# Designing a minibinder for a polymerase nucleotidyl transferase domain-containing protein

The target is a polymerase nucleotidyl transferase domain-containing protein from Acidobacteriota.

Target sequence: MSLLPGGRRIILRKRRAGNSSPMQNKSSSSVEVRFLDRDEVIRALREAVAEAKARYPEIVKVYLFGSLVNGTWTAASDADLIVVVRKEFQEFADSCPYQIYTRAIPTDSLVYSETEFEKLASDPTSFVAANLSRALEL

Starting binder sequence: SLLEKIIRLLRVIIFLARQIRRERRYLRQMRIRGGADGPIRRQIRELRRLVVELRRYIREYRRMRREEP

Modelled complex:
């Protein structure tokens, strides 16, 4: 099991087989160098997360989900992120500073309080729970 | 300034609308119903409140512009 209650007890593992190789194989007919290097994008995302955590210590966890972790990415893909913050938001605007950005790829950050994240993660029908099983913790 | 408040509020509305769209699309695609859409309903209510607030700021901005010397 990749995740347990309490969040930080298990690091999600990359699925080495099948994720990066098939996508690159589908692109192999092109002679151009493309900005589709998944490992370089993930490295840039980890750097952006480290900077965000340094600026905002209340950021507890950041997960990458979606096409970059499930093997369906293309040159047009965004990085899909879940950002967990140990802060109760009085209004949605309070969550906006926690959007994660990097020049390597467009990002789409879904920001949740730790309380709301834990509630959603324990609900097997939630969007959060459905995506966490394949997520990569950054 | 009131204009700066309007611009900031509009940016927040855009982020929230994007989040609602992403979560709603997922639930529809996976045919998930019931309790799983509770956070989306809360977000839609918040979006409506922000739009009402934006309209109030815009009306005030227009009033101030009409009253300038």
């Amino acid at each position: 099991m990749s995740l347990l209650p309490g969040g930080r007890r298990i690091i999600l593992r990359k699925r080495r087989a099948g994720n990066s190789s098939p996508m690159q194989n589908k692109s192999s007919s092109s002679v151009e160098v493309r900005f589709l290097d998944r490992d370089e994008v993930i490295r840039a995302l980890r750097e952006a997360v480290a900077e965000a955590k340094a600026r905002y210590p209340e950021i507890v966890k950041v997960y990458l989900f979606g096409s970059l972790v499930n093997g369906t990415w293309t040159a047009a893909s965004d990085a899909d992120l879940i950002v967990v913050v140990r802060k109760e938001f009085q209004e949605f605007a309070d969550s906006c500073p926690y959007q994660i950005y990097t020049r390597a790829i467009p990002t789409d950050s879904l920001v949740y309080s730790e309380t709301e994240f834990e509630k959603l993660a324990s609900d097997p029908t939630s969007f959060v729970a459905a995506n966490l099983s394949r997520a990569l913790e950054l | 300034s009131l204009l700066e408040k309007i611009i900031r509020l509009l940016r927040v509305i855009i982020f929230l609308a994007r989040q609602i769209r992403r979560e709603r699309r997922y639930l529809r695609q996976m045919r998930i119903r019931g309790g799983a859409d509770g956070p989306i309903r809360r977000q839609i209510r918040e979006l409506r409140r922000l739009v009402v607030e934006l309209r109030r700021y815009i009306r005030e901005y227009r009033r101030m512009r009409r009253e300038e010397p």

Every structure and binding change here is a computer prediction, not a measurement.

## The binder's contacts from target Phe92 to Phe127

Does putting tyrosine in place of both Phe15 and Leu16 in the binder leave the target bound more firmly?

Result: No, less firmly, according to the prediction. Both original residues, on the first helix, rest against target Phe92, and Phe15 also meets target Cys96. Added bulk and polar hydroxyls may suit this greasy patch poorly, but the mutant has no reliable pose to confirm it. The starting sequence remains the working design.

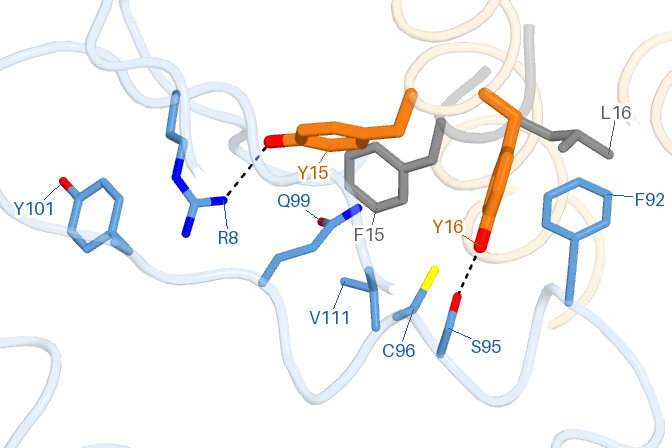
Tyrosines in place of binder Phe15 and Leu16 near target Phe92 and Cys96, with old side chains gray, new ones orange and target residues blue. Each close-up shows one of several predicted models, with close polar atoms joined by dashes; the text follows the consensus of the predictions, so the two can differ.

What happens with methionine in place of binder Glu23, glutamate in place of Ala36 and aspartate in place of Glu46?

Result: Predicted binding weakens, and the mutant is dropped. Originally, Glu23 hydrogen-bonds to target Tyr112, Ala36 in the loop touches target Thr125, and Glu46 on the second helix lies near the like-charged target Glu91. Methionine cannot keep that hydrogen bond, but the mutant's placement is too uncertain to assign blame.

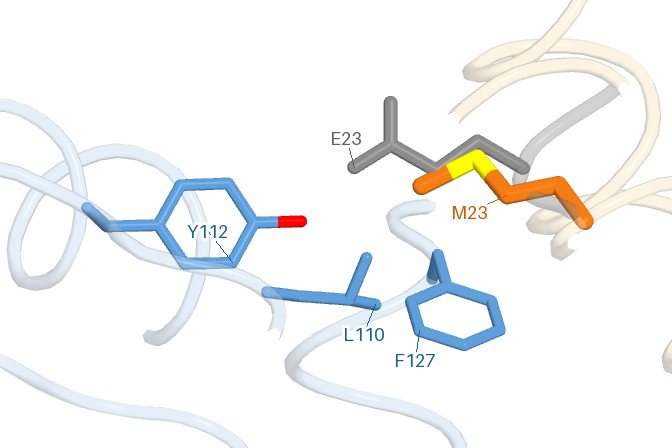
Methionine in place of binder Glu23, with target Leu110, Tyr112 and Phe127.

Can a mutant with leucine in place of binder Val12 and isoleucine in place of Leu16 out-bind the working design?

Result: No, it is predicted to fall short. Val12 nestles against target Phe92, Ala93 and Cys96, with Leu16 alongside. Both replacements stay hydrophobic, so shape may be the problem, though no dependable complex emerges.

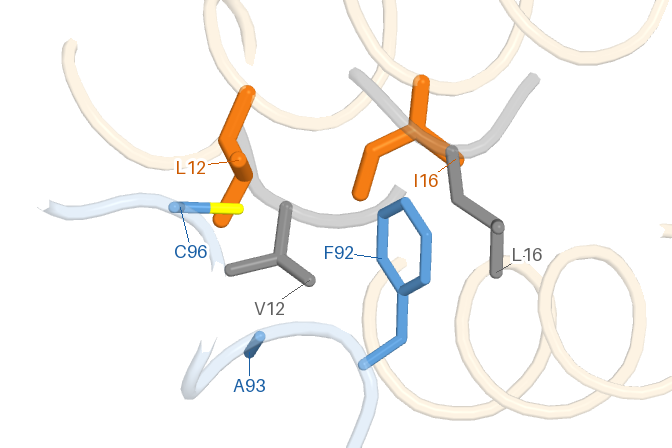
Leucine in place of binder Val12 and isoleucine in place of Leu16, with target Phe92, Ala93 and Cys96.

Would the binder hold less well with isoleucine in place of Leu16, threonine in place of Tyr26 and tyrosine in place of Arg42?

Result: Yes, less well in the model. Tyr26 lies against target Phe127 and Ala130, which threonine may be too short to cover, and Arg42's salt bridge to target Glu116 is given up. With the pose unresolved, the cause stays open.

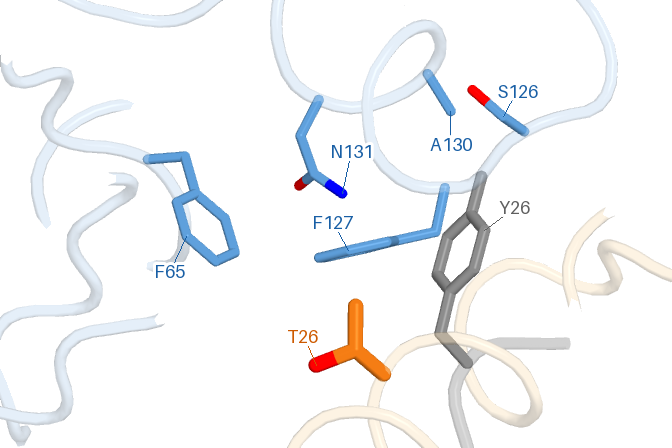
Threonine in place of binder Tyr26, with target Ser126, Phe127 and Ala130.

Is a mutant with isoleucine in place of binder Leu16 and asparagine in place of Arg22 expected to keep, gain or lose binding?

Result: It is likely to lose binding. Arg22 forms salt bridges with target Asp80 and Asp108, which short, neutral asparagine cannot reproduce. This mutant also lacks a trustworthy pose, as does every mutant carrying Ile16, so either replacement could be responsible. The working design is unchanged.

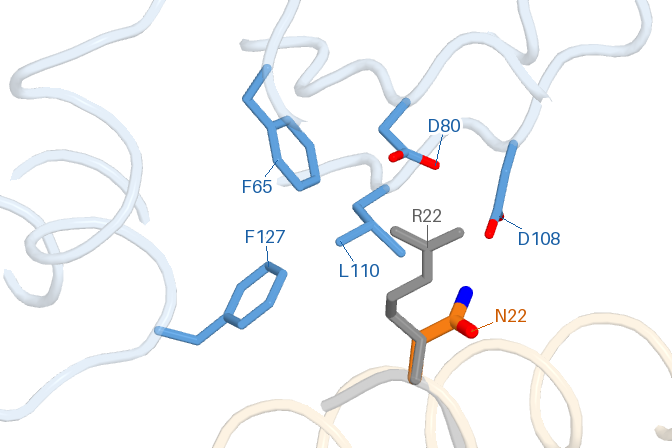
Asparagine in place of binder Arg22, laid onto the earlier design's pose, with target Asp80, Asp108 and Phe127.

Is the target held more firmly with leucine in place of binder Phe15, lysine in place of Arg18 and leucine in place of Arg42?

Result: Yes, the model predicts a firmer hold, and this becomes the working design. Leu15 keeps the contacts with target Phe92 and Cys96 and adds Gln99. Lys18 grazes target Thr107 and Asp108, while Leu42 abandons the salt bridge to target Glu116, which appears dispensable. A better fit at position 15 is plausible, but no replacement is tested alone.

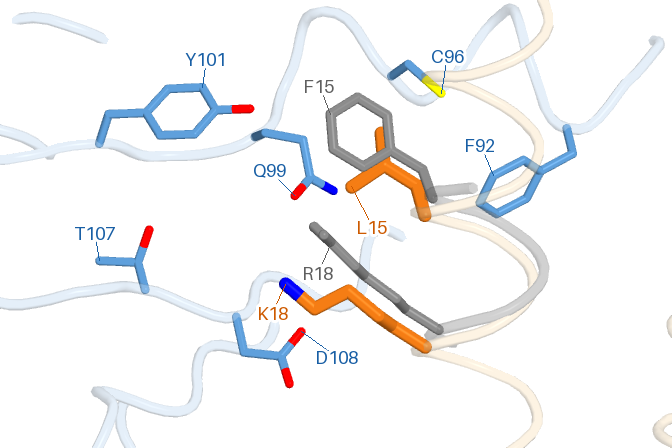
Leucine in place of binder Phe15 and lysine in place of Arg18, with target Phe92, Cys96, Gln99 and Asp108.

## Around target Glu91, Phe92 and Leu110

What happens to binding with asparagine in place of binder Gln43 and tyrosine in place of Leu50?

Result: Predicted binding improves greatly, and both replacements are carried forward. Neither original residue engages the target steadily, nor does Asn43. Tyr50, however, reaches from the second helix to hydrogen-bond with target Glu91 and the backbone of Phe92 and Ala93. Binder Glu46 and Tyr26 also gain bonds to the target's backbone. Tyrosine's reach and hydroxyl offer the likeliest explanation, although Asn43 may contribute.

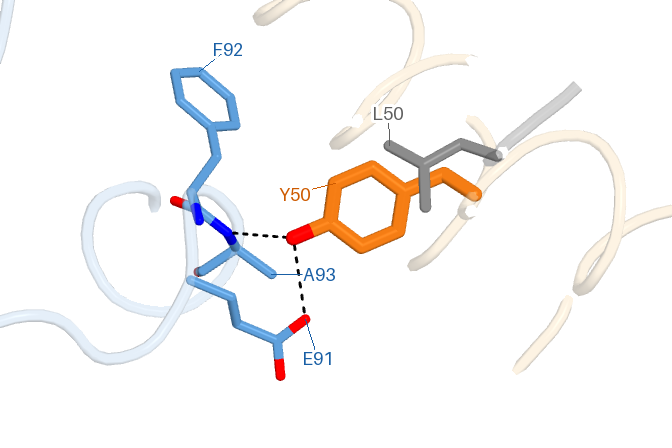
Tyrosine in place of binder Leu50, with target Glu91, Phe92 and Ala93.

Can phenylalanine in place of binder Gln19, with leucine in place of Met30, beat the working design?

Result: No, the prediction is about a tie, so neither is kept. Gln19 touches target Leu110, and the ring extends this to Phe92 and Tyr112. Leu30 only brushes target Thr125. Meanwhile binder Val12 loses touch with target Phe92, perhaps offsetting the added contacts.

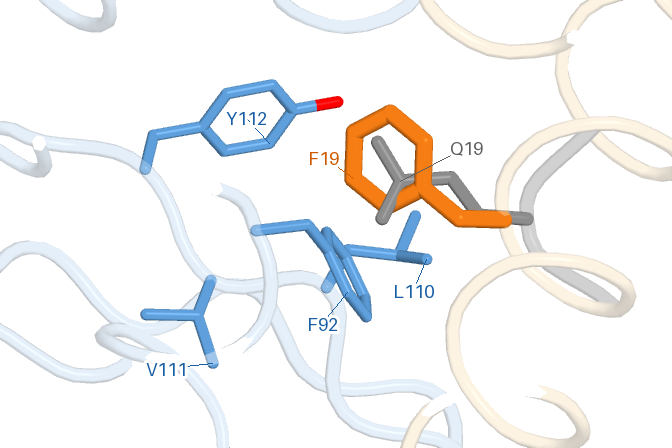
Phenylalanine in place of binder Gln19, with target Phe92, Leu110 and Tyr112.

Would phenylalanine in place of binder Gln19, now with leucine in place of Glu46, bind less well?

Result: Yes, far less well in the prediction. Phe19 sits as before, but Leu46 loses glutamate's hydrogen bond to the backbone of target Phe92 and hardly reaches that residue. Since the previous mutant tolerates Phe19, suspicion falls on Leu46.

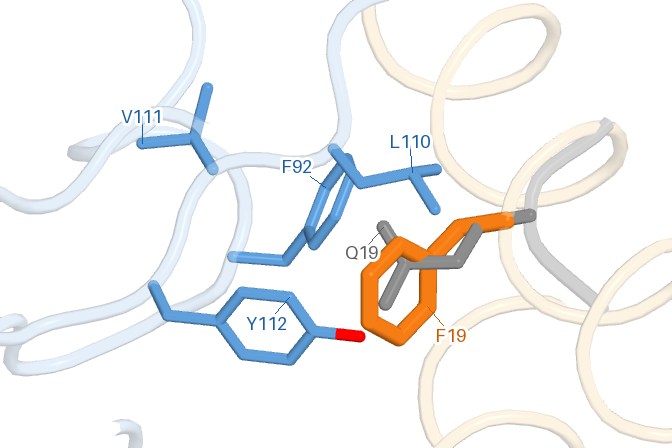
Phenylalanine in place of binder Gln19, with target Phe92, Leu110, Val111 and Tyr112.

Should binding hold, rise or fall with valine in place of binder Arg8 and leucine in place of Glu46?

Result: It is expected to fall sharply. Position 8 makes no steady contact before or after. Leu46 again forfeits the backbone bond, and binder Tyr50 again loses its packing on target Ala93. Glu46's contacts seem to outweigh any repulsion from target Glu91, and the working design keeps it.

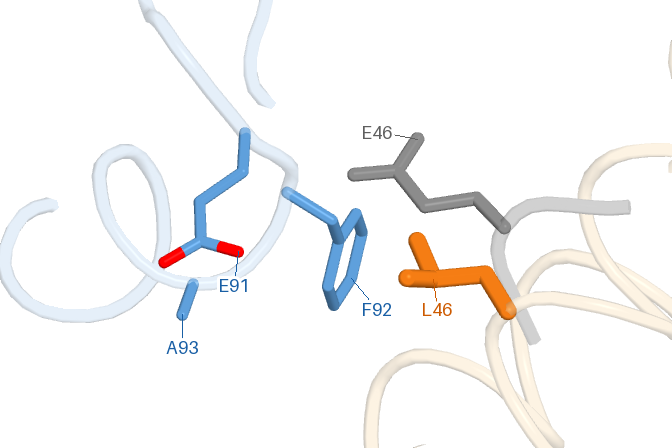
Leucine in place of binder Glu46, with target Glu91, Phe92 and Ala93.

## The patches at target Phe127 and Ala93

Does the binder grip more firmly with phenylalanine in place of both Gln19 and Tyr26, and alanine in place of Arg33?

Result: No, about as firmly in the model, and the working design stays. Phe26 loses tyrosine's hydrogen bonds to the backbone of target Thr125 and Ser126 but still covers Ser126, Phe127 and Ala130. Phe19 repeats its earlier contacts, and position 33 stays out of the interface. The ring at 26 appears to matter more than its hydroxyl.

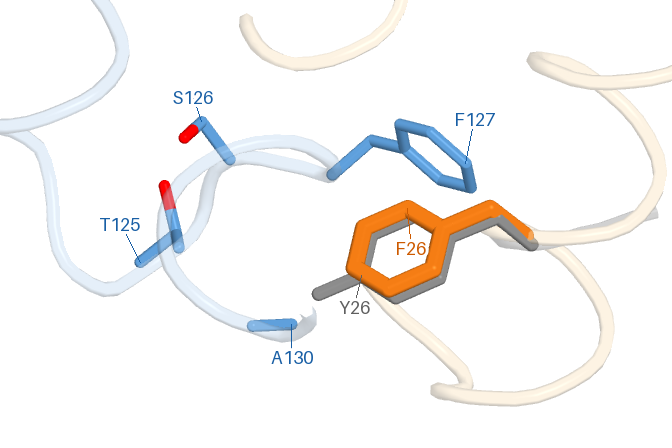
Phenylalanine in place of binder Tyr26, with target Thr125, Ser126, Phe127 and Ala130.

What follows from glutamate in place of binder Leu15 and asparagine in place of Tyr26?

Result: Predicted binding gets much weaker. Glu15 retains only target Phe92, losing Cys96 and Gln99, and Asn26 retains only target Phe127. Both patches lose nonpolar cover, and a charge beside Phe92 is probably costly too.

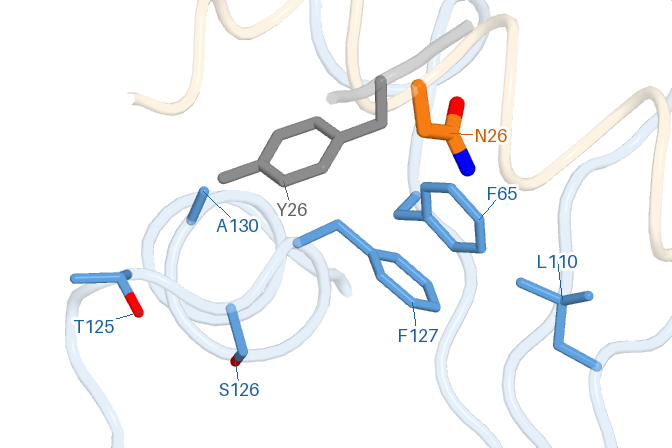
Asparagine in place of binder Tyr26, with target Thr125, Ser126, Phe127 and Ala130.

Can methionine in place of binder Arg8, with leucine in place of Val12, outdo the working design?

Result: No, it is predicted to fall far short. Met8 finds no steady partner. Leu12, though larger than valine, keeps only target Ala93, and binder Arg11 loses its hydrogen bond to target Tyr101. The extra bulk may keep the helix from seating closely.

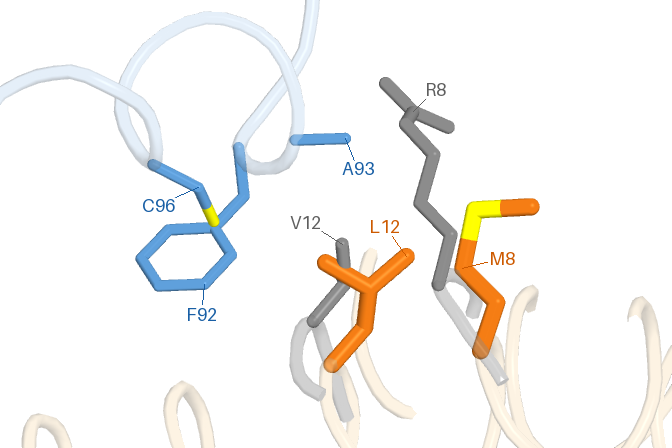
Leucine in place of binder Val12 and methionine in place of Arg8, with target Phe92, Ala93 and Cys96.

Would the binder fare less well with isoleucine in place of Val12, valine in place of Gln19 and lysine in place of Tyr26?

Result: Yes, its predicted binding is much poorer. Ile12 loses target Cys96, Val19 trades target Leu110 for Phe92, and Lys26 keeps only target Phe127. The whole binder shifts, which obscures the individual effects. The working design stands.

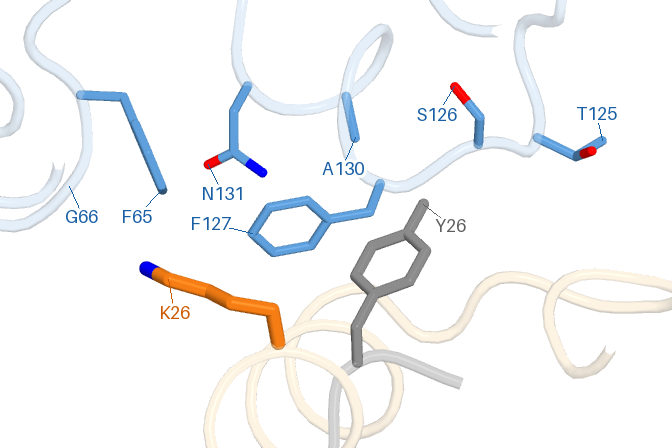
Lysine in place of binder Tyr26, with target Ser126, Phe127 and Ala130.

Is binding expected to hold, rise or fall with alanine in place of binder Val12 and glycine in place of Ala17?

Result: It is likely to rise, and this mutant becomes the working design. Ala12 touches only target Ala93, and position 17 makes no steady contact either way. Yet binder Arg8 now forms salt bridges with target Glu91 and Asp94, and binder Arg11 bonds to the backbone of target Cys96. A smaller residue at 12 may let the helix settle closer, consistent with the losses for leucine and isoleucine, though Gly17's share is unknown.

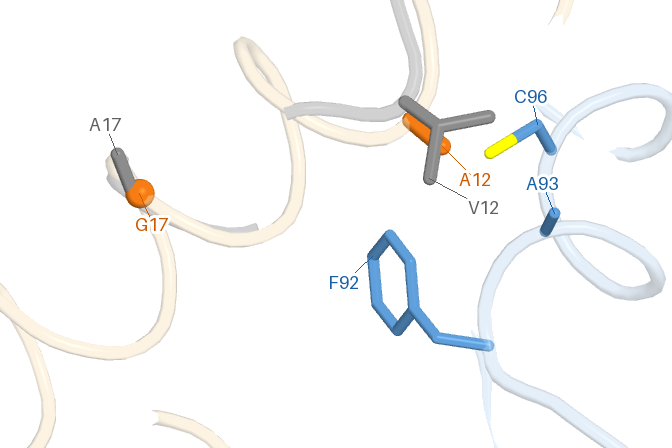
Alanine in place of binder Val12 and glycine in place of Ala17, with target Phe92, Ala93 and Cys96.

## Around target Asp80 and Asp108

Is the target bound more firmly with asparagine in place of binder Arg11, phenylalanine in place of Gln19 and histidine in place of Arg22?

Result: No, far less firmly in the model. Asn11 loses the hydrogen bonds to target Cys96 and Tyr101. Mostly neutral His22 packs against the target but forms no salt bridge to its Asp80 or Asp108. Phe19's broader packing and a new bridge from binder Lys18 to target Asp108 apparently cannot compensate.

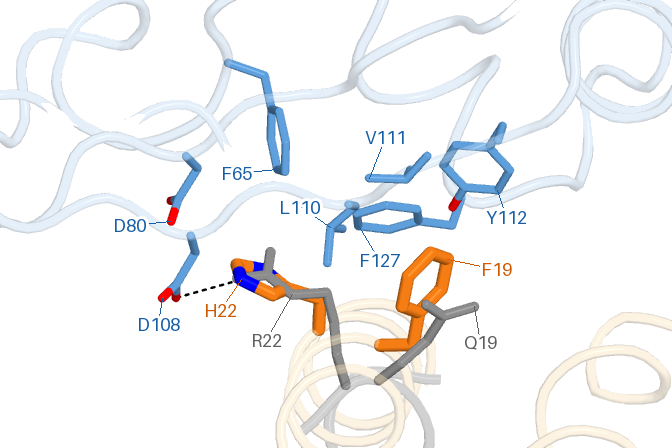
Histidine in place of binder Arg22 and phenylalanine in place of Gln19, with target Asp80, Asp108, Leu110 and Tyr112.

What happens with histidine in place of binder Arg22, phenylalanine in place of Tyr26 and alanine in place of Pro39?

Result: Predicted binding weakens, and the mutant is set aside. His22 exchanges the salt bridges for a hydrogen bond to target Asp108. Phe26 keeps its packing without the backbone bonds, position 39 makes no steady contact, and binder Arg49 loses its bridge to target Glu91. Since Phe26 is tolerated earlier, losing Arg22 is the likelier cause.

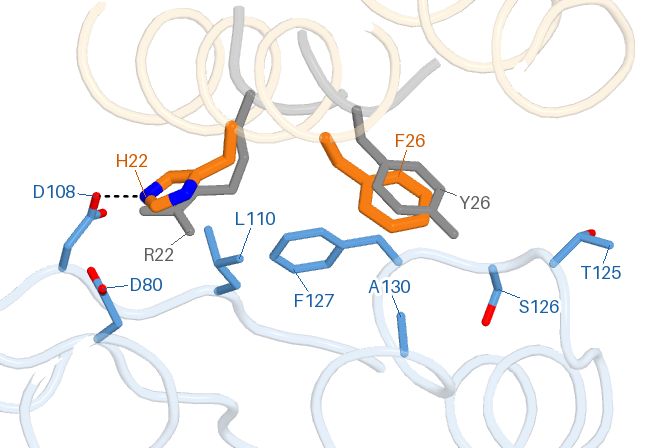
Phenylalanine in place of binder Tyr26 and histidine in place of Arg22, with target Asp80, Asp108, Ser126 and Phe127.

## The whole interface

The best design carries Ala12, Leu15, Gly17, Lys18, Leu42, Asn43 and Tyr50. It is predicted, with a confidently placed interface, to bind far better than the start.

Final binder sequence: SLLEKIIRLLRAIILLGKQIRRERRYLRQMRIRGGADGPIRLNIRELRRYVVELRRYIREYRRMRREEP

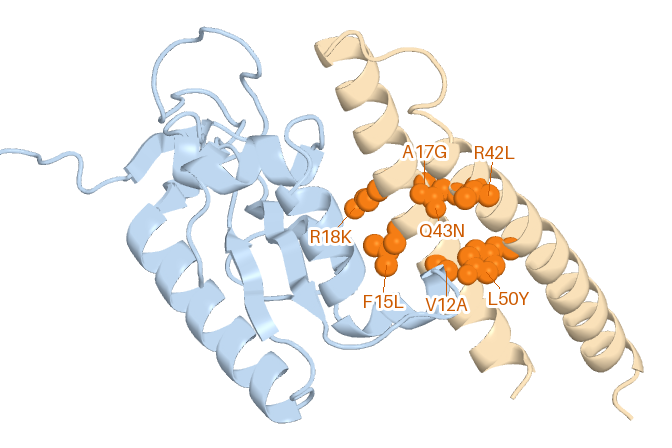
The final complex, with the target pale blue, the binder pale orange and side chains that differ from the start as orange spheres.

The predictions favor compact, nonpolar binder residues over target Phe92, Ala93 and Cys96: alanine at 12 and leucine at 15 and 16. They also favor an aromatic ring at binder position 26 against target Phe127, and tyrosine at 50 with glutamate at 46 to hydrogen-bond the backbone around target Phe92.

Arginines suit the polar surroundings. Binder Arg22 pairs with target Asp80 and Asp108, Arg8 with target Glu91 and Asp94, and Arg49 with target Glu91, while Arg11 bonds to target Cys96 and Tyr101.

Though drawn from combined replacements, the predictions argue against extra bulk at binder position 12, tyrosine or a charge at 15, isoleucine at 16, short neutral residues at 11 or 22, non-aromatic residues at 26 and leucine at 46. Additional contacts alone, like those of phenylalanine at 19, bring no predicted gain.